Engineer: The target is the ubiquitin 3 binding protein But2 C-terminal domain-containing protein from Sordariales. Its sequence, possibly a single domain, is: MKLTTIAPLALARTVLATPFDPPKVKPMVPTVTTFNVSNFQAYSVIEDPKWSLIHFSVSVSTLFAPTFCTSFAITPDSHFIGDFPLKNCTEPRVSFTLTRTEDKGAALEVFHALAPPGPGLSRGTFKIPADWFEEKDGKSEDFVGPQSFFIEDLELLQPIWG

The starting design is an 88-residue minibinder: MTEEEREKLAKELAKLFKERGGINSHMQIDFTDDDDKEVKAIALFAPEDPNDENKLVLVLFIQDKDKNPIDEITLYMTKEQFEKYTKN

Structure prediction before any mutation:
């Protein structure tokens, strides 16, 4: 029986307090066309095998509390943050992907499944520029961009009417 | 898991996070299941709403021997519970 307690120090995240302003100064503007991402973090770790982790909170409407989104991926041949396939957040009607792009940036997509009889699915895509990632010593990569941002210009994917 | 088992696990993880990095951190955890089988996990501790730290989330990514995630456990606590669990 072992509830061992000593995680390797390499897994402990020691981060300066983020310099971004959470939306405390201005409440998240209630619009039907934006998702509000906050506390966004992503990084890779040099373990054997290598792995990466993403986590953030997102508000898909001012009528709902933010939900927590997170995923873990093994990247055995890469020190870069990998792709994260579609996964539900703690609110299962919200889900996300992150896909690295050829320019070494990424596309973050967030989906909100709307309750019937309304529209089926709302999708937001945020283009993360490459310079918001920082490679360290050829061994790891961190997200170093703003930890809060809005996803705008949401796409509404309606059900097929038949 | 029962609610009692979830609360016990949340309490023990809270103590570990208090010692390591607190909120917005992660760690690797080793523990043994009921079959005396060693189980590894990555634990993550973060607020669900960064503007309301009374909703904290602990996520465990349960791993196989090759560190592939095979299961995931999500636990909740309030900031008051975190402080209570981590008081000596």

How does it sit on the target?

Analyst: It has no reliably predicted position there. Every structure and effect we discuss is computed by a model, not measured. Each step edits the binder and is compared with the parent, the best design so far.

Engineer: I'm deciding whether to order Leu16Tyr/His26Ile. Does it bind better or worse than the parent?

Analyst: Worse, by prediction. The helix gains an aromatic ring, and the first strand trades a polar ring for a hydrophobic branch. Neither design docks convincingly, so contacts offer no explanation.

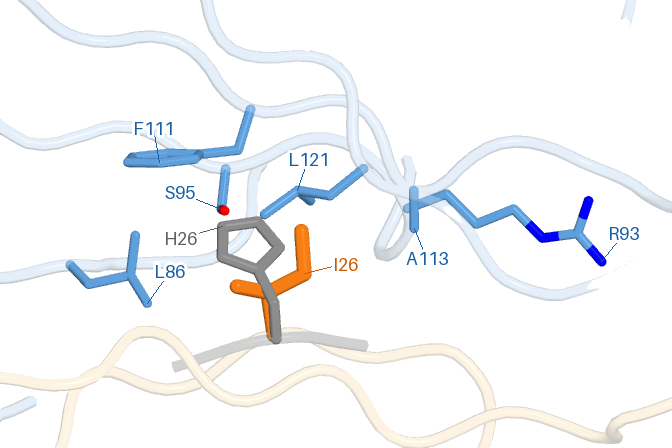
His26Ile near target Arg93, Phe111 and Leu121, with the old binder overlaid on the new pose; the old side chain is gray, the new one orange and target residues blue. Throughout, dashed lines are the polar contacts of just the one model drawn; the description keeps to bonds found in a majority of the models.

Engineer: Would Lys55Arg bind any differently?

Analyst: Yes, more weakly, the model says. This third-strand position keeps its positive charge in a broader group, and the binder's placement stays uncertain.

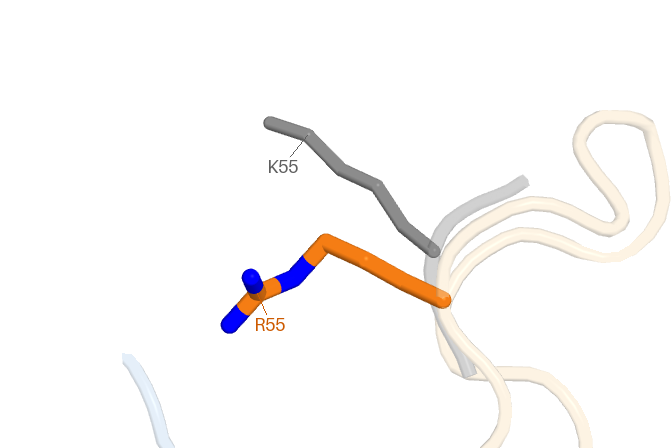
Lys55Arg, with no target residue near enough to draw.

Engineer: Does Gln28Glu/Pro69Lys leave affinity intact?

Analyst: No, predicted affinity drops. The first strand gains a negative charge and the fourth a positive one, but there is no dependable interface to interpret.

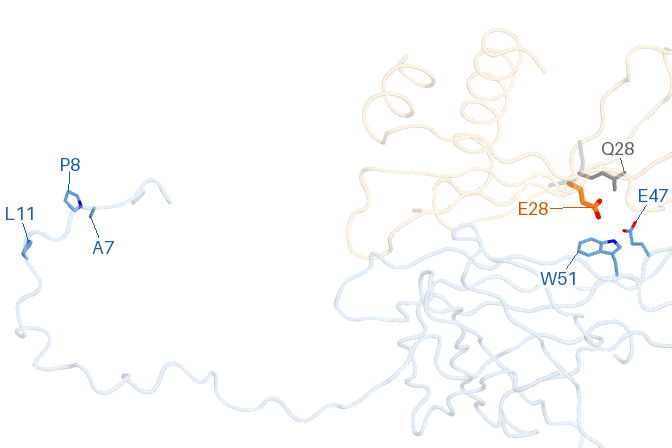
Gln28Glu with target Pro8, Leu11, Glu47 and Trp51.

Engineer: Does Glu48Leu improve binding?

Analyst: No, it makes modelled binding worse. A loop carboxylate becomes a hydrocarbon side chain that cannot hydrogen bond. Whether that matters is unclear without a settled pose.

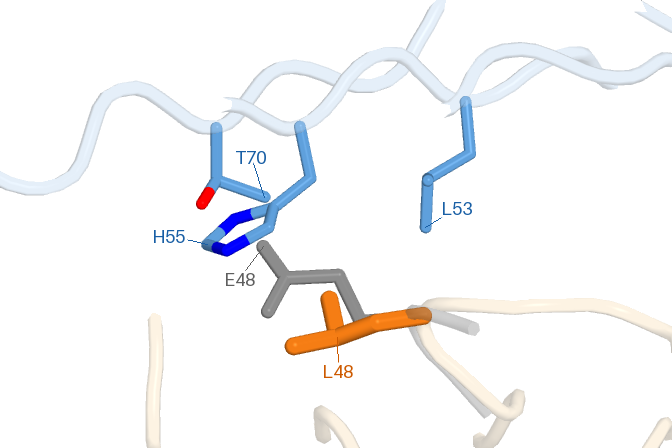
Glu48Leu with target Leu53, His55 and Thr70, the old binder overlaid on the new pose.

Engineer: How would you characterise Pro47Phe?

Analyst: Unfavourable: predicted binding suffers. The edit removes proline's backbone restraint in the second strand and adds a large ring, which finds no reliable partner.

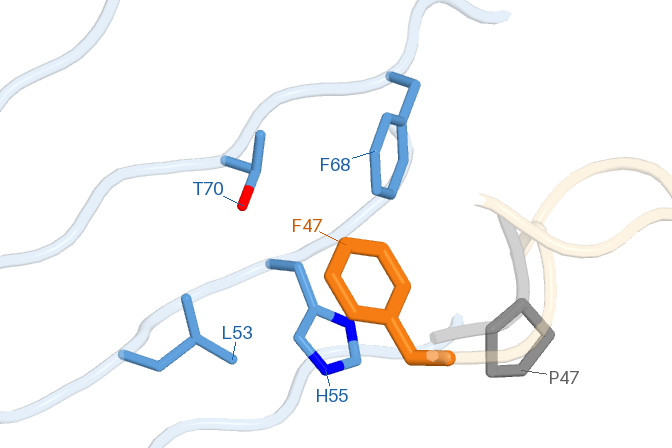
Pro47Phe with target Leu53, His55, Phe68 and Thr70, the old binder overlaid on the new pose.

Engineer: Is Asp36Leu/Glu48Asp an upgrade or a downgrade?

Analyst: A predicted downgrade. The second strand loses a charge and the loop's acidic side chain shortens. Docking remains unresolved, and neither edit can be singled out.

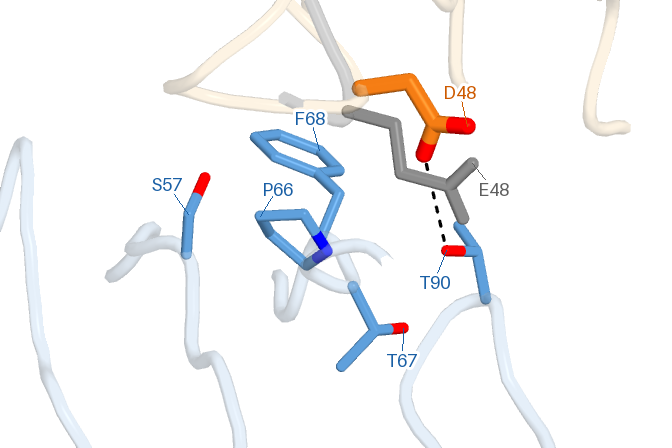
Glu48Asp with target Ser57, Thr67, Phe68 and Thr90.

Engineer: If I order His26Phe/Glu38Gly, should I expect better or worse binding?

Analyst: Expect worse. Position 26 keeps a ring but loses its hydrogen-bonding nitrogens, while glycine may loosen the second strand. No trustworthy contacts test either idea.

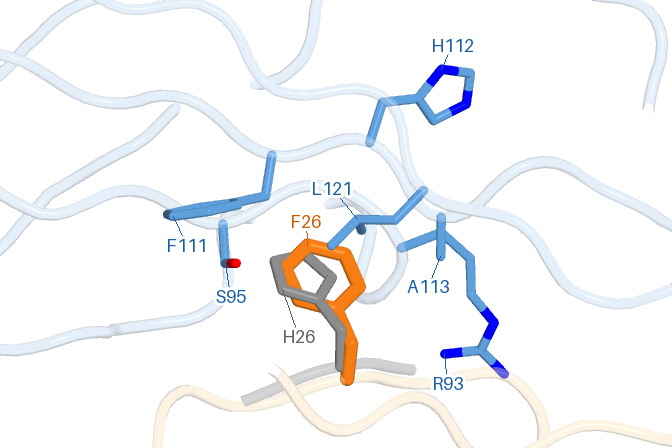
His26Phe with target Arg93, Phe111 and His112, the old binder overlaid on the new pose.

Engineer: Would Arg20Leu/Glu48Ala change binding?

Analyst: Yes, it is predicted to weaken, again without a clear pose. The helix and loop each lose a charge. Every replacement of binder Glu48 so far has been in a poorer design, though only leucine came alone.

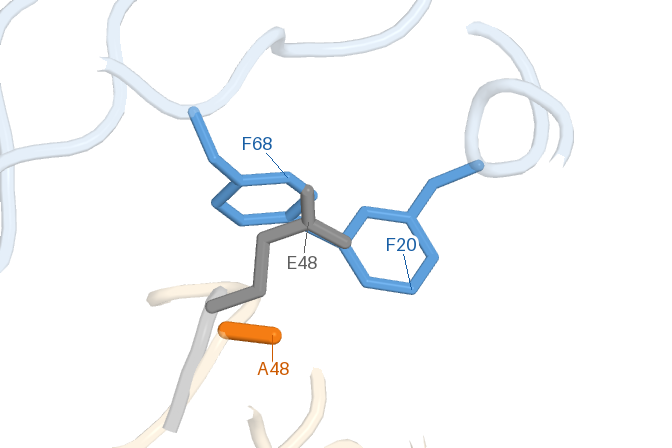
Glu48Ala with target Phe20 and Phe68, the old binder overlaid on the new pose.

Engineer: Does affinity survive Val57Thr?

Analyst: No, computed affinity falls. Threonine keeps valine's branched shape in the third strand but swaps a methyl for a hydroxyl. The placement is too uncertain to say why that hurts.

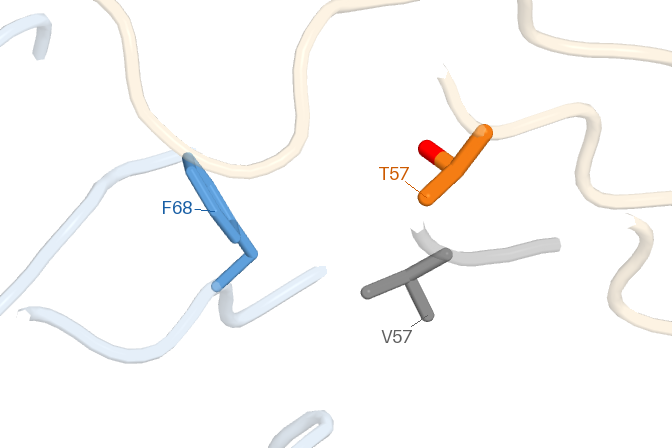
Val57Thr with target Phe68.

Engineer: Does Ala46Leu/Glu72Tyr help?

Analyst: No, the prediction worsens. The second strand gains bulk and the fourth trades an acid for an aromatic ring, yet no definite interface emerges. The starting design remains the parent.

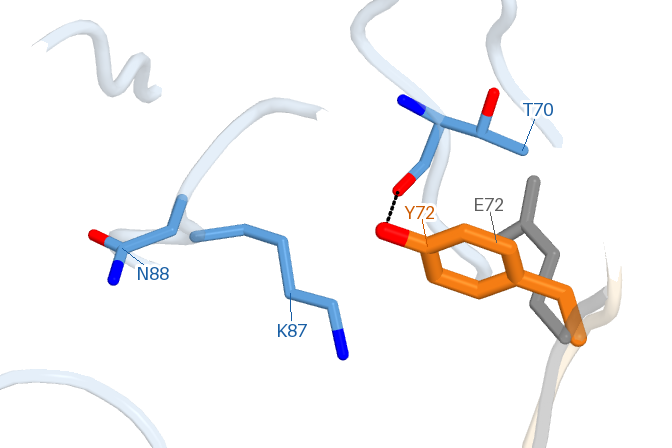
Glu72Tyr with target Thr70, Lys87 and Asn88, the old binder overlaid on the new pose.

Engineer: What is the effect of Gln63Tyr?

Analyst: Strongly favourable: predicted binding improves by a large margin. The binder now takes a defined position, with Tyr63 on its third strand resting against target Phe72. A broad aromatic ring can cover an exposed phenylalanine better than a flexible, polar glutamine, so it plausibly supplies a missing anchor. This becomes the parent.

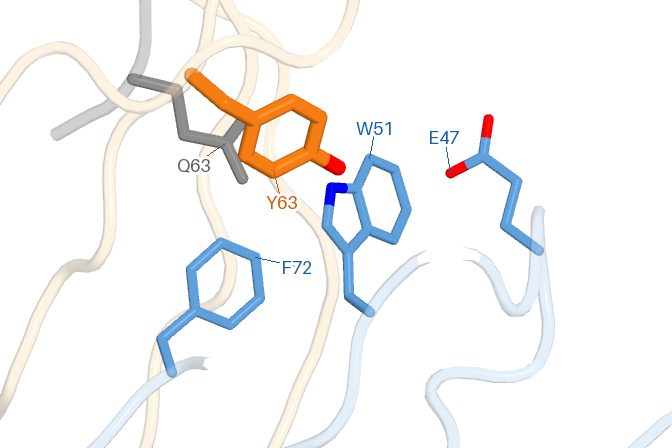
Gln63Tyr with target Glu47, Trp51 and Phe72.

Engineer: Upgrade or downgrade for Phe31Val/Pro69Glu?

Analyst: An upgrade in the model. Phe31, on the binder's first strand, has no consistent target contact, whereas the smaller Val31 nestles against target Leu3. Position 69 makes no lasting contact either way, but neighbouring binder Ile70 now meets target Phe72. Removing proline may let the fourth strand settle, and the added hydrophobic packing seems to outweigh a lost salt bridge between binder Lys67 and target Asp48. The credit can't be divided, and both edits carry forward.

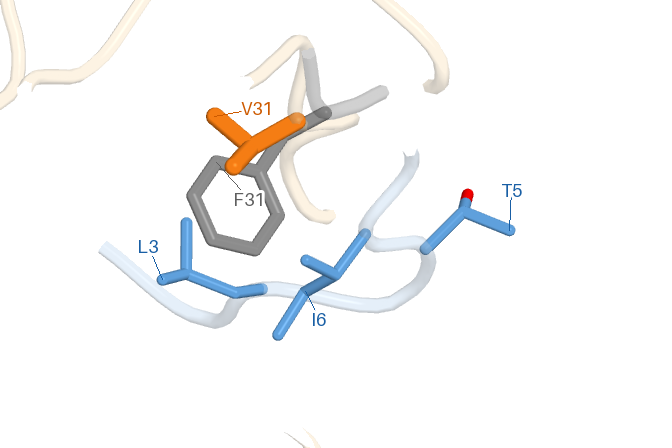
Phe31Val with target Leu3, Thr5 and Ile6, the old binder overlaid on the new pose.

Engineer: I'm considering His26Thr/Glu53Pro. Better or worse than the parent?

Analyst: Neither; predicted binding is about the same. Binder His26 both leans on and hydrogen bonds to target Tyr43. Thr26 loses the packing, keeps a hydrogen bond there, and adds a backbone-to-backbone one with target Arg13. Binder Thr32 also picks up target Thr5, while loop position 53 has no regular contact before or after. Gains and losses may cancel, and the parent stays.

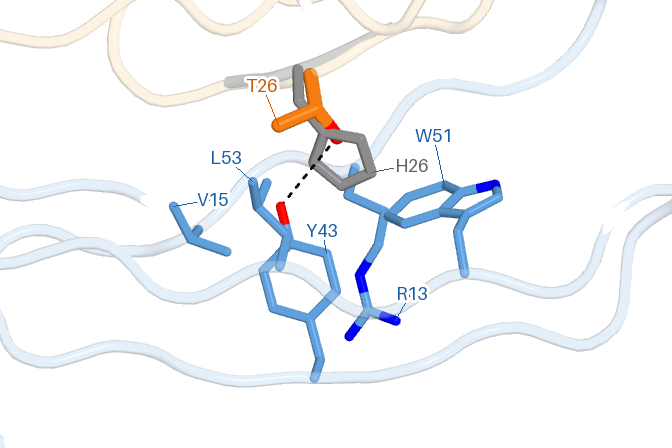
His26Thr with target Arg13, Tyr43 and Trp51.

Engineer: Would Asp49His/Leu60Phe bind any differently?

Analyst: Yes, far more weakly by prediction. In the binder's loop, Asp49 lies against target Pro66; His49 instead lies against target Ala65 and hydrogen bonds to the backbone of Pro66. Its neighbours lose out: binder Glu48 no longer packs against target Phe68, nor binder Pro50 against target Asn39. Histidine may displace the loop. However, third-strand position 60 engages the target in neither design, and a bulkier residue there could disturb the binder's own fold.

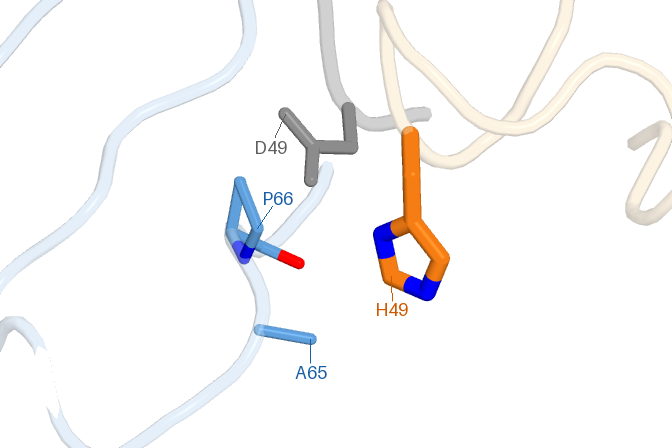
Asp49His with target Ala65 and Pro66.

Engineer: Is affinity intact with Ile70Phe?

Analyst: No, modelled affinity drops. Ile70 on the binder's fourth strand touches target Phe72, and phenylalanine reaches both that residue and target Ile74. The added contact doesn't explain a loss. Perhaps the ring crowds a patch that binder Tyr63 already occupies, or suits the strand less than a branched side chain.

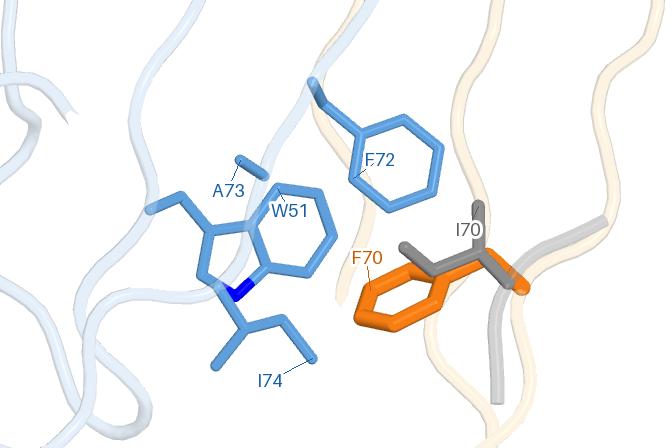
Ile70Phe with target Trp51, Phe72 and Ile74.

Engineer: Does Met27Val/Val59Thr improve binding?

Analyst: No, it's roughly neutral in the prediction. Met27 on the binder's first strand has no persistent contact, and Val27 only grazes target Ala10 and Ala12. Third-strand position 59 sits against target Thr70 as either valine or threonine, so shape may matter more than polarity there. The parent is unchanged.

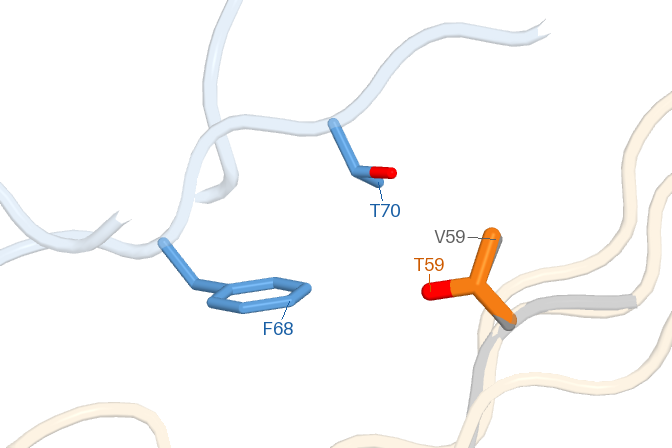
Val59Thr with target Phe68 and Thr70.

Engineer: Which design comes out best overall?

Analyst: The one carrying Phe31Val/Gln63Tyr/Pro69Glu. It is predicted to bind far better than the start, through a confidently modelled interface. Its sequence is: MTEEEREKLAKELAKLFKERGGINSHMQIDVTDDDDKEVKAIALFAPEDPNDENKLVLVLFIYDKDKNEIDEITLYMTKEQFEKYTKN

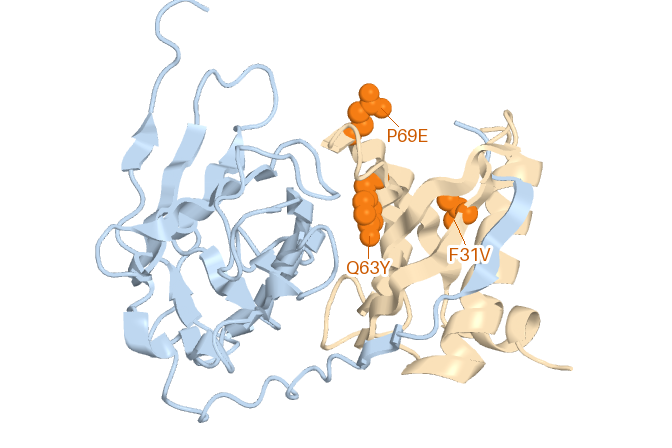
The whole final complex, with the target pale blue, the binder pale orange and side chains that differ from the start as orange spheres.

Engineer: So what does this target want from a binder?

Analyst: The predictions favor a sheet of mostly hydrophobic side chains laid across the target's strands. Its centre is target Phe72, surrounded by binder Ile42, Phe61, Tyr63 and Ile70. An aromatic at 63 is the best-supported choice, and in this design it also reaches target Trp51 and Ile74. Binder Leu44, Ala46 and Val57 cover target Phe68, a small branched residue at 59 meets target Thr70, and binder Val31 meets target Leu3.

Polar residues line the edges. Binder Asn24 hydrogen bonds to target Asn39, histidine or threonine at 26 to target Tyr43, and binder Glu48 to target Ser57 and Thr90. Binder Glu72 forms a salt bridge with target Lys87. Many of these contacts are never tested singly, so their individual worth is uncertain.

The predictions argue for keeping the binder's Glu48, Asp49 and Pro50 loop as it is, and against phenylalanine at 70 or the pairing of His49 with Phe60. They reward a well-placed ring, but not added bulk or extra contacts for their own sake.